The surface covered by this nanobody is a patch of strands and loops with a short stretch of helix, where aromatic and aliphatic side chains lie beside acidic ones. It belongs to a DUF427 domain-containing protein from Pseudomonadota.

Target sequence: MNQQSTRHSASDHPIVIHRHRARVTVRVGSQIVADTCKALTVHEATLPLALYIPREDVNMALLERSIHRTHCPYKGDAHYYSTFADGTWLDNVAWTYETPLPQVAQIKGHLSFYPDRIDEIIEEPFA

Starting nanobody: QVQLVESGGGLVQAGGSLRLSCAASGRTSSIRLMAWFRQAPGKEREFVAAVMRSGTTFYADSVKGRFTISRDNAKNTVFLQMNSLKPEDTAVYYCAAVLATTSGPTPIGPYYWGQGTQVTVSS

This is the structural model for those sequences.
Amino acid sequence: MNQQSTRHSASDHPIVIHRHRARVTVRVGSQIVADTCKALTVHEATLPLALYIPREDVNMALLERSIHRTHCPYKGDAHYYSTFADGTWLDNVAWTYETPLPQVAQIKGHLSFYPDRIDEIIEEPFA
Amino acid sequence: QVQLVESGGGLVQAGGSLRLSCAASGRTSSIRLMAWFRQAPGKEREFVAAVMRSGTTFYADSVKGRFTISRDNAKNTVFLQMNSLKPEDTAVYYCAAVLATTSGPTPIGPYYWGQGTQVTVSS
């Protein structure tokens, strides 16, 4: 069953995307992996809120693309990234949709991080 | 499914240099990161240096500027050039590798270990 169209036609899986009103910094170990003023907030159905960070604001040299992949019928195919910090390899700490479905095209070129797999996500509301 | 063989350890005077090698065999196309750890007598194993497949390197603070890790992808070999050695660098040095994993819930990937090579730095 294809559910790519459900965002606009079905209230059982709403996805709402807007500009996040804060500077967002992501830290893993002693490294700042991301620092952006252009994050997107994604509210998806009953899922936890996710922050999507433009790839240009992520230090991609600290990340390695994983072989892990998933499929979301509402967002498309996700790819994952892993990292190394403080002597430890950390699997699948971030994900991205390289070819997101049209309904969520805005998240193209963005990464999102699992808060429980990294050390800190810091938000500084805009003044 | 990866075997790691270290070489290059030995006895050296303080201020001297050694070059460790670690050759990987088996499922080497799955290696994401290779690293060196060390364990001194009476201490826990500690991270020394690592290199990702991409070439990105990481170092423990205690060795920055003195040790250089490098990787020869064609030969699946990682090297640790150790300069300005100190008695506190005396340890068994272990090569380690992280392989690509399938999907799973745990955020920490497993290491595969070599048998270690002794480095002794005399004062």
């Amino acid at each position: 069953m294809n559910q790519q169209s459900t965002r606009h036609s079905a209230s059982d899986h709403p996805i709402v995307i807007h500009r996040h009103r804060a500077r967002v910094t992501v830290r893993v170990g002693s490294q700042i992996v991301a620092d952006t003023c252009k994050a997107l907030t994604v509210h998806e159905a009953t899922l936890p809120l996710a922050l999507y960070i433009p790839r240009e604001d992520v230090n991609m040299a600290l990340l390695e693309r994983s072989i892990h992949r998933t499929h979301c019928p509402y967002k498309g195919d996700a790819h994952y990234y892993s990292t190394f910090a403080d002597g430890t390899w950390l699997d699948n700490v971030a994900w991205t949709y390289e070819t997101p479905l049209p309904q969520v095209a805005q998240i193209k070129g963005h990464l999102s991080f699992y808060p429980d797999r990294i050390d800190e996500i810091i938000e500084e509301p805009f003044a | 499914q990866v075997q790691l063989v270290e070489s290059g350890g030995g006895l050296v005077q303080a201020g001297g240099s050694l070059r460790l090698s670690c050759a990987a065999s088996g499922r080497t196309s799955s290696i994401r990161l290779m690293a060196w750890f060390r364990q001194a007598p009476g201490k826990e194993r500690e991270f020394v240096a690592a290199v990702m497949r991409s070439g990105t390197t990481f170092y423990a603070d205690s060795v920055k500027g003195r040790f250089t890790i490098s990787r020869d992808n064609a030969k699946n070999t990682v090297f640790l050039q150790m300069n300005s050695l100190k008695p506190e660098d005396t340890a068994v040095y272990y090569c380690a590798a992280v392989l690509a994993t399938t999907s799973g819930p745990t955020p920490i990937g497993p290491y595969y270990w070599g048998q270690g090579t002794q480095v002794t730095v005399s004062s």

Numbering runs sequentially along each chain, without an antibody numbering scheme. All structures and binding effects here are computed estimates that only experiments could confirm.

In the starting model, the binder's L33, F47, A50 and F58 surround target F84, while its R32, L33, M52 and V98 rest against target W89. The binder's CDR3 adds hydrogen bonds along target G87, W89 and D91. Each variant is built on the working design, the best one so far, and compared with it.

What happens with R32Y in CDR1 and F58R in CDR2?

Prediction: Affinity is expected to be far lower, and the starting sequence remains the working design. Binder R32 forms a salt bridge with target E64, hydrogen-bonds to the R65 backbone and leans on W89, while binder F58 covers target L62 and F84. The variant cannot be placed reliably. Removing a paired charge and putting a new one on a nonpolar patch could both be costly.

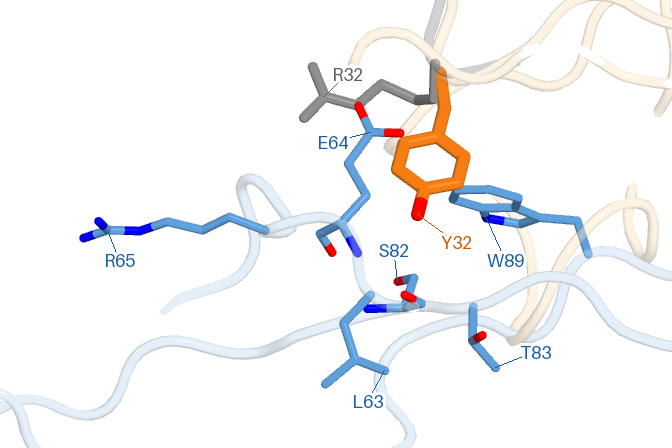
R32Y, laid onto the earlier pose near target E64, R65 and W89, with the old side chain gray, the new one orange and target residues blue. The close-ups each come from a single predicted structure, whose polar contacts are dashed; the text goes by what most predictions agree on, which may be fewer bonds.

How does the design respond to I108A in CDR3?

Prediction: The edit is predicted to be neutral and is not carried forward. Binder I108 rests on target T88, whereas alanine only grazes T88 and W89. Binder P107 loses its backbone hydrogen bond to target D91, and binder P105 gains contact with target R117. These changes may offset each other, or simply matter little.

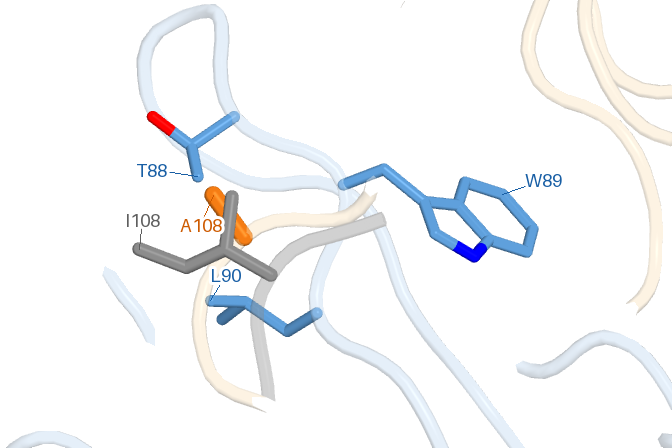
I108A beside target T88, W89 and L90.

What about I108L together with Y111M, both in CDR3?

Prediction: This pair comes out far behind and is dropped. No dependable binding arrangement emerges. Leucine keeps the hydrocarbon character that faces target T88, but methionine lacks the ring of binder Y111 and the hydroxyl suited to bonding with the target backbone at G87 and W89. Since position 108 tolerates alanine, Y111M is the likelier cause, though it is not isolated.

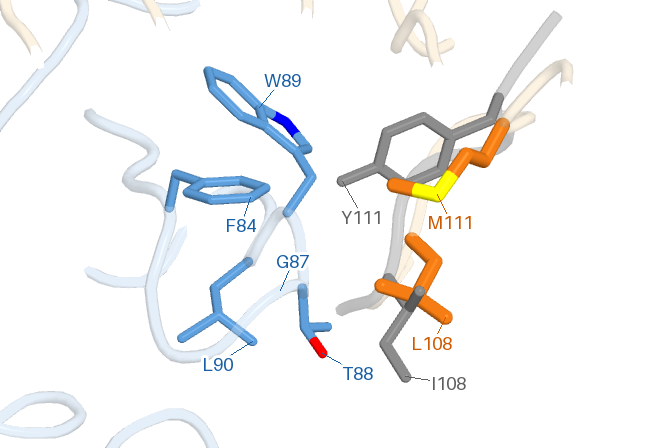
I108L and Y111M near target F84, G87, T88 and W89.

Where do the CDR2 edits M52L and T56F take the design?

Prediction: Predicted affinity is higher, and both edits enter the working design. Binder L52 keeps methionine's contact with target W89 and exchanges T83 for L62. Binder F56 gives up threonine's hydrogen bond to the target A61 backbone and spreads across Q31, A61 and L62, while binder S54 takes over bonding to that backbone. The broader nonpolar coverage plausibly outweighs the backbone hydrogen bonds lost at binder P107 and G109, but neither edit can be credited alone.

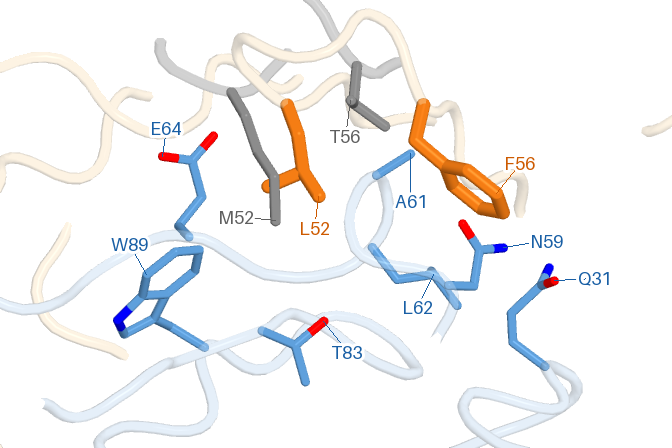
M52L and T56F with target Q31, A61, L62 and W89.

What follows from V98Q and Y111E in CDR3?

Prediction: These edits are expected to hurt greatly and are left out. In the working design, binder V98 touches target W89 and binder Y111 hydrogen-bonds to the target G87 backbone. The variant has no trustworthy pose. Glutamine and glutamate are costly to strip of water, which may make them poor neighbours for this aromatic region.

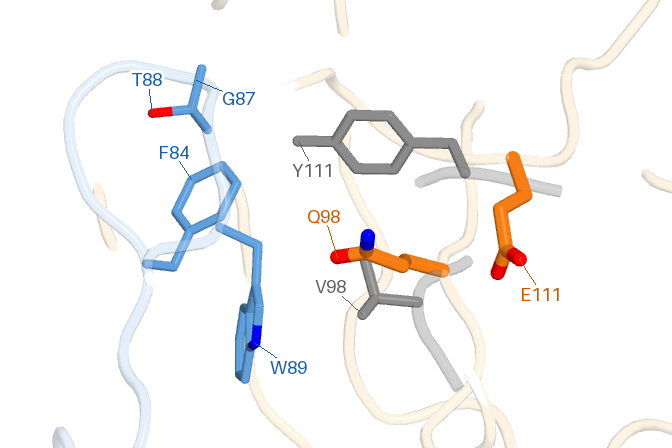
V98Q and Y111E near target F84, G87 and W89.

How do L33G in CDR1 and F58Y in CDR2 fare?

Prediction: The variant falls far behind in the prediction and is set aside. Binder L33 spans target F84 and W89, and glycine has no side chain to fill that space. Tyrosine adds a hydroxyl to a binder ring that lies on target L62 and F84. Either a cavity or a buried polar group could be responsible, and the modelled complex is too uncertain to say which.

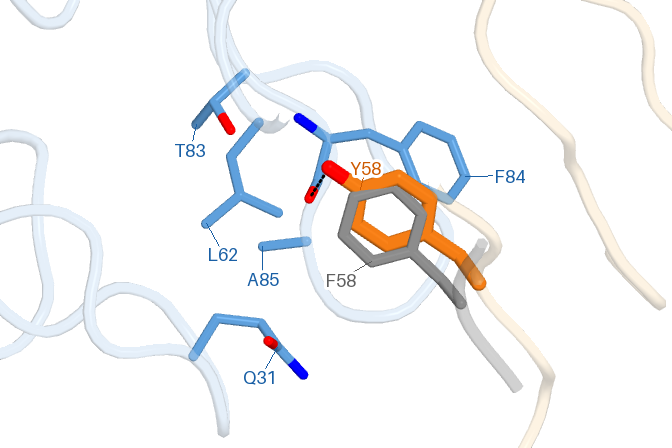
F58Y beside target Q31, L62 and F84.

What if CDR2 takes S54W and CDR3 takes P105Y?

Prediction: The combination is predicted to be strongly deleterious, so neither edit stays. Binder S54 sits against target A61 and bonds to its backbone, while binder P105 has no lasting target contact. The variant finds no convincing placement. Tryptophan may be too large for the serine's niche, and replacing proline could also reshape CDR3.

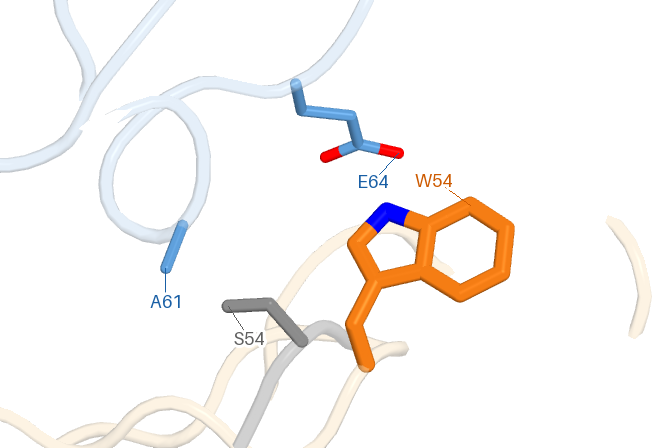
S54W with target A61 and E64.

What is the effect of R32A in CDR1 with L52F in CDR2?

Prediction: Predicted affinity is lower, and the working design stands. Binder R32 at this stage lies against target E64 and W89, and alanine retains only W89. Binder F52 reaches beyond leucine's partners, target L62 and W89, to L63, E64, T83 and F84. However, binder S54 switches from target A61 to E64, and binder F56 leaves target Q31. The larger ring may displace its neighbours, or the missing arginine may outweigh what it adds.

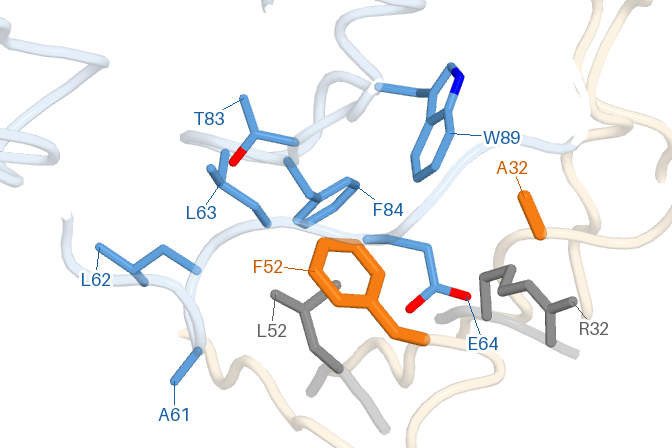
R32A and L52F among target L62, E64, F84 and W89.

How does F58Y fare when paired with S103T in CDR3?

Prediction: It is expected to hurt badly in this pairing, and both edits are discarded. The model cannot settle on a binding mode. Binder S103 makes no consistent target contact, whereas binder F58 lies on target L62 and F84. With both F58Y variants far behind, a hydroxyl seems unwelcome on that nonpolar patch, although it is never tested alone.

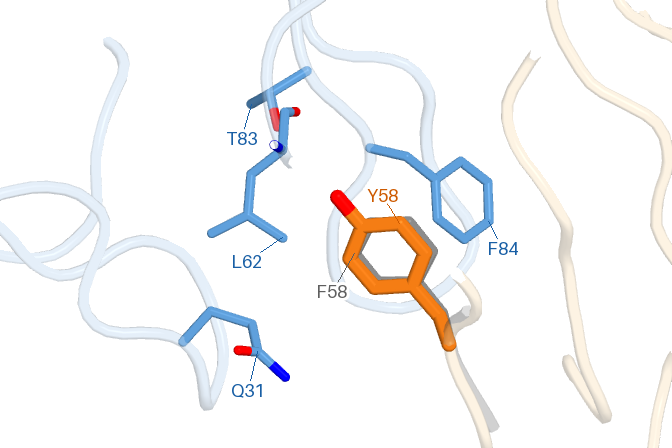
F58Y near target L62, T83 and F84.

What does the single CDR3 edit G109N do?

Prediction: It is predicted to be beneficial and joins the working design. Neither glycine nor asparagine holds a steady contact with the target here, so the contacts do not explain the gain. One possibility is that replacing a flexible glycine steadies the loop.

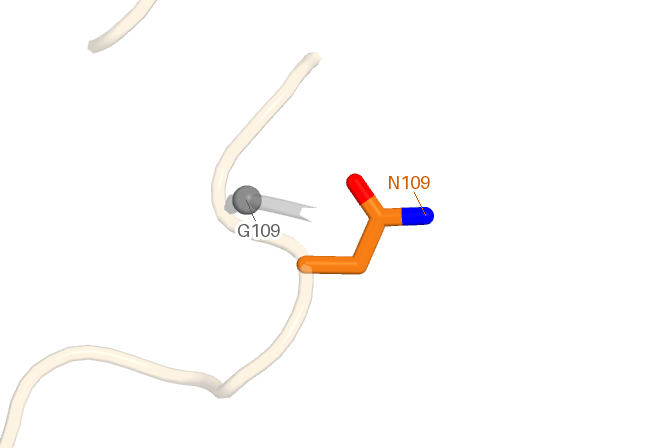
G109N, with no target residue near enough to be drawn.

What comes of G104T and Y111F, both in CDR3?

Prediction: The pair comes out ahead, and the working design takes both edits. Binder Y111 bonded to the target G87 backbone, while F111, lacking the hydroxyl, rests on target F84. Binder T104 brushes target H68 where glycine had no regular partner. Binder P110 also gains contact with target W89, and binder R32 with target S66. Fuller enclosure of the two target rings is a reasonable explanation, though the edits' shares are unknown.

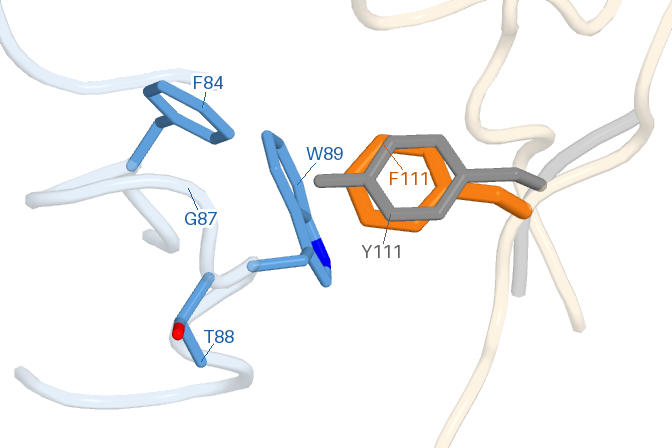
Y111F with target F84, G87, T88 and W89.

What happens when that same position changes alone, as F111G?

Prediction: Predicted affinity is much lower, so F111 stays. Glycine loses the contact with target F84, and the contacts of binder P110 with target W89 and binder R32 with target S66 disappear too. This single edit suggests that the ring both covers the target and helps hold other parts of the interface in place.

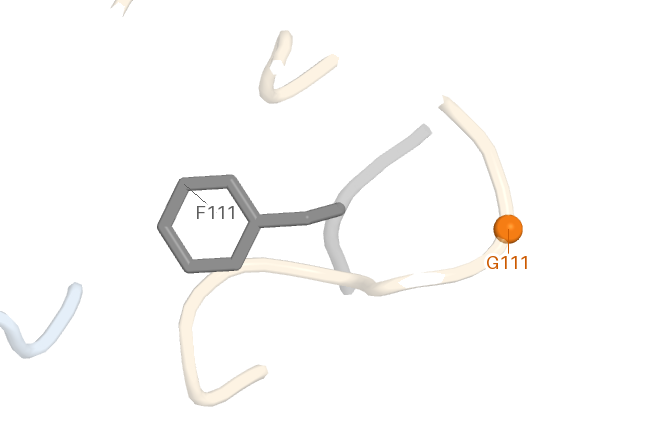
F111G, with the old binder laid onto the new pose and no target residue near enough to be drawn.

How about L52R in CDR2 with F111Y in CDR3?

Prediction: This variant lands far behind and is not kept. Its placement is unreliable. Binder L52 normally lies on target L62 and W89, where a charge could be hard to accommodate, and tyrosine restores a hydroxyl to the ring facing target F84. Earlier working designs hold a pose with Y111, so suspicion falls mainly on the arginine.

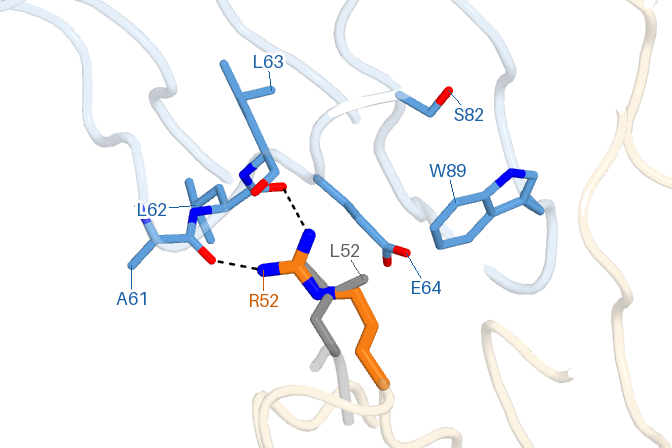
L52R among target L62, E64 and W89.

What does F58L in CDR2 do by itself?

Prediction: The edit is expected to hurt, and F58 is retained. Leucine still touches target F84 but trades L62 for Q31. Binder L52 also loses target W89 and binder R32 loses target S66, although binder R53 gains a backbone hydrogen bond to target E64. Nonpolar character alone seems insufficient, perhaps because it takes a flat ring to span target L62 and F84.

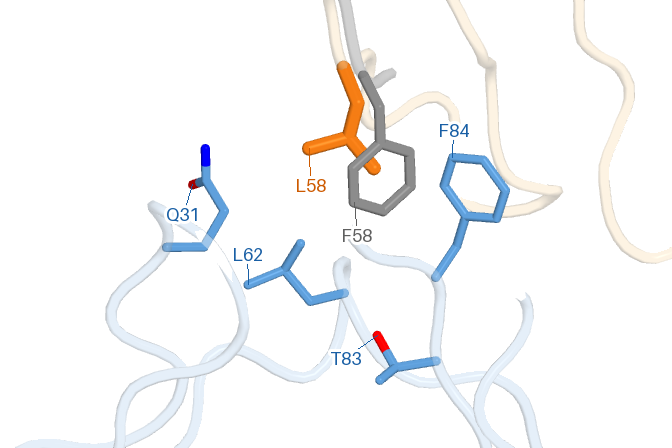
F58L beside target Q31, L62 and F84.

Where do F56L in CDR2 and A100V in CDR3 lead?

Prediction: Together they are predicted to be highly deleterious, and neither is adopted. Binder F56 covers target Q31, A61 and L62, while binder A100 only skims target I67. No credible complex is obtained for the variant. Leucine may cover too little of the helical stretch, or branched valine may crowd CDR3.

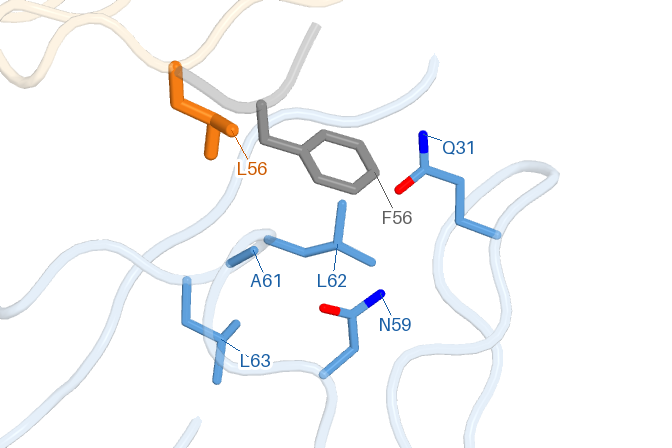
F56L with target Q31, A61 and L62.

What if CDR1 and CDR2 exchange side chains through L33F and F58L?

Prediction: Predicted affinity drops sharply, leaving the working design unchanged. Both original binder residues touch target F84, with L33 also reaching target W89 and F58 reaching target L62. The swap preserves composition but yields no well-defined pose. F58L alone is less damaging, which suggests that a ring at position 33 adds a problem of fit.

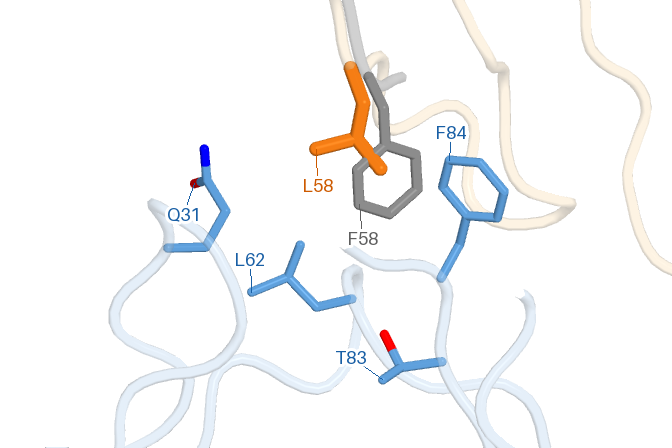
F58L near target L62, T83 and F84.

How does the design take R53L in CDR2 and P110M in CDR3?

Prediction: These edits are expected to hurt considerably and are not carried forward. Binder R53 forms a salt bridge with target E64, whereas leucine offers only a backbone hydrogen bond. Binder M110 loses proline's contact with target W89. Binder R32 also loses hydrogen bonds to target E64 and S66, though binder L52 now touches E64. Lost charge pairing and a looser CDR3 could each contribute.

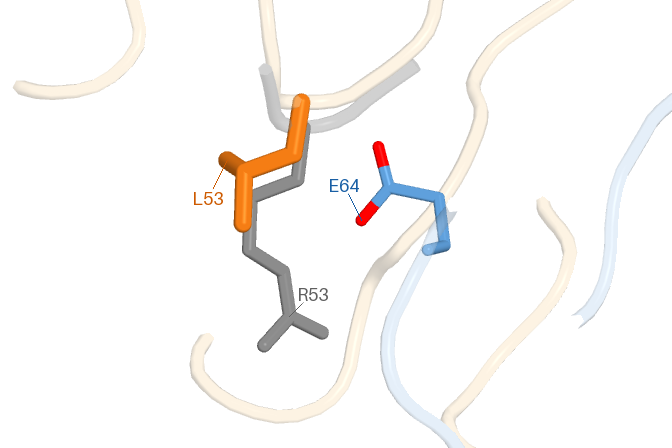
R53L beside target E64.

What is the result of L33M in CDR1?

Prediction: The variant comes out behind, so L33 remains. Methionine touches target F84 and W89 just as leucine does, so the list of partners cannot account for the difference. Leucine's compact, branched shape may fit these rings better than a longer, more flexible chain.

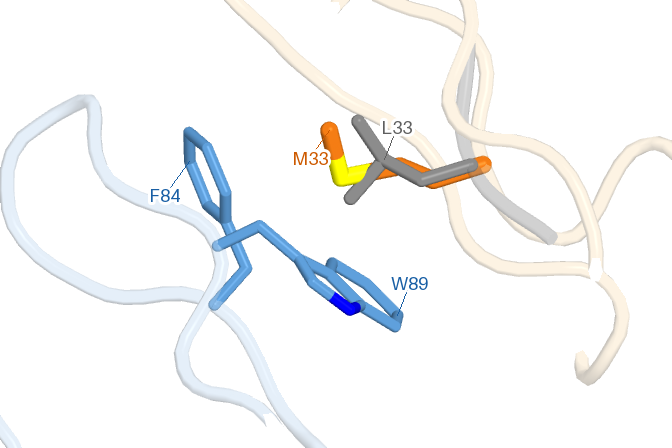
L33M with target F84 and W89.

The best design overall carries M52L, T56F, G104T, G109N and Y111F. It comes out far ahead of the start in the prediction, with a confidently modelled interface.

Final nanobody: QVQLVESGGGLVQAGGSLRLSCAASGRTSSIRLMAWFRQAPGKEREFVAAVLRSGFTFYADSVKGRFTISRDNAKNTVFLQMNSLKPEDTAVYYCAAVLATTSTPTPINPFYWGQGTQVTVSS

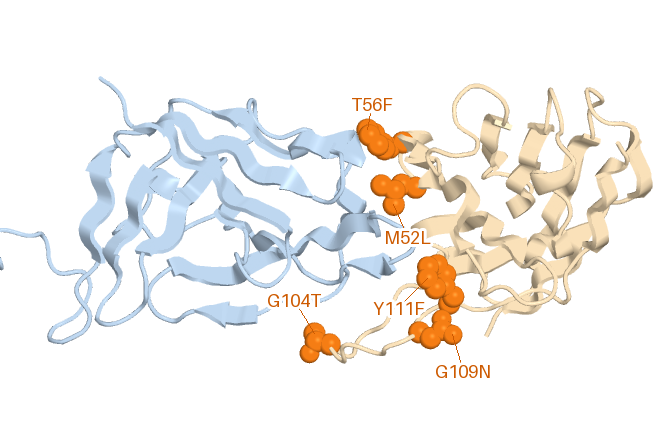
The whole final complex, with the target pale blue, the binder pale orange and side chains that differ from the start as orange spheres.

The predictions favor a binder that closely encloses target F84 and W89 and extends nonpolar cover over A61 and L62. On the binder, single edits support leucine at 33 and phenylalanine at 58 and 111. Paired edits point, less directly, to leucine at 52, phenylalanine at 56, valine at 98 and proline at 110. The binder's F37, F47 and A50 complete this surface but are untested.

Around that core, the favored binder keeps polar residues with specific partners. Its R32 finishes with a salt bridge to target D91 and hydrogen bonds to target S66, S82 and the backbone of E64 and R65. Its R53 pairs with target E64, and its small S54 bonds to the target A61 backbone. Asparagine is preferred to glycine at binder 109 despite having no steady contact, and binder 108 tolerates alanine. The predictions argue against adding charges or hydroxyls to the nonpolar core, hollowing it out with glycine, or assuming that one hydrophobic side chain can stand in for another.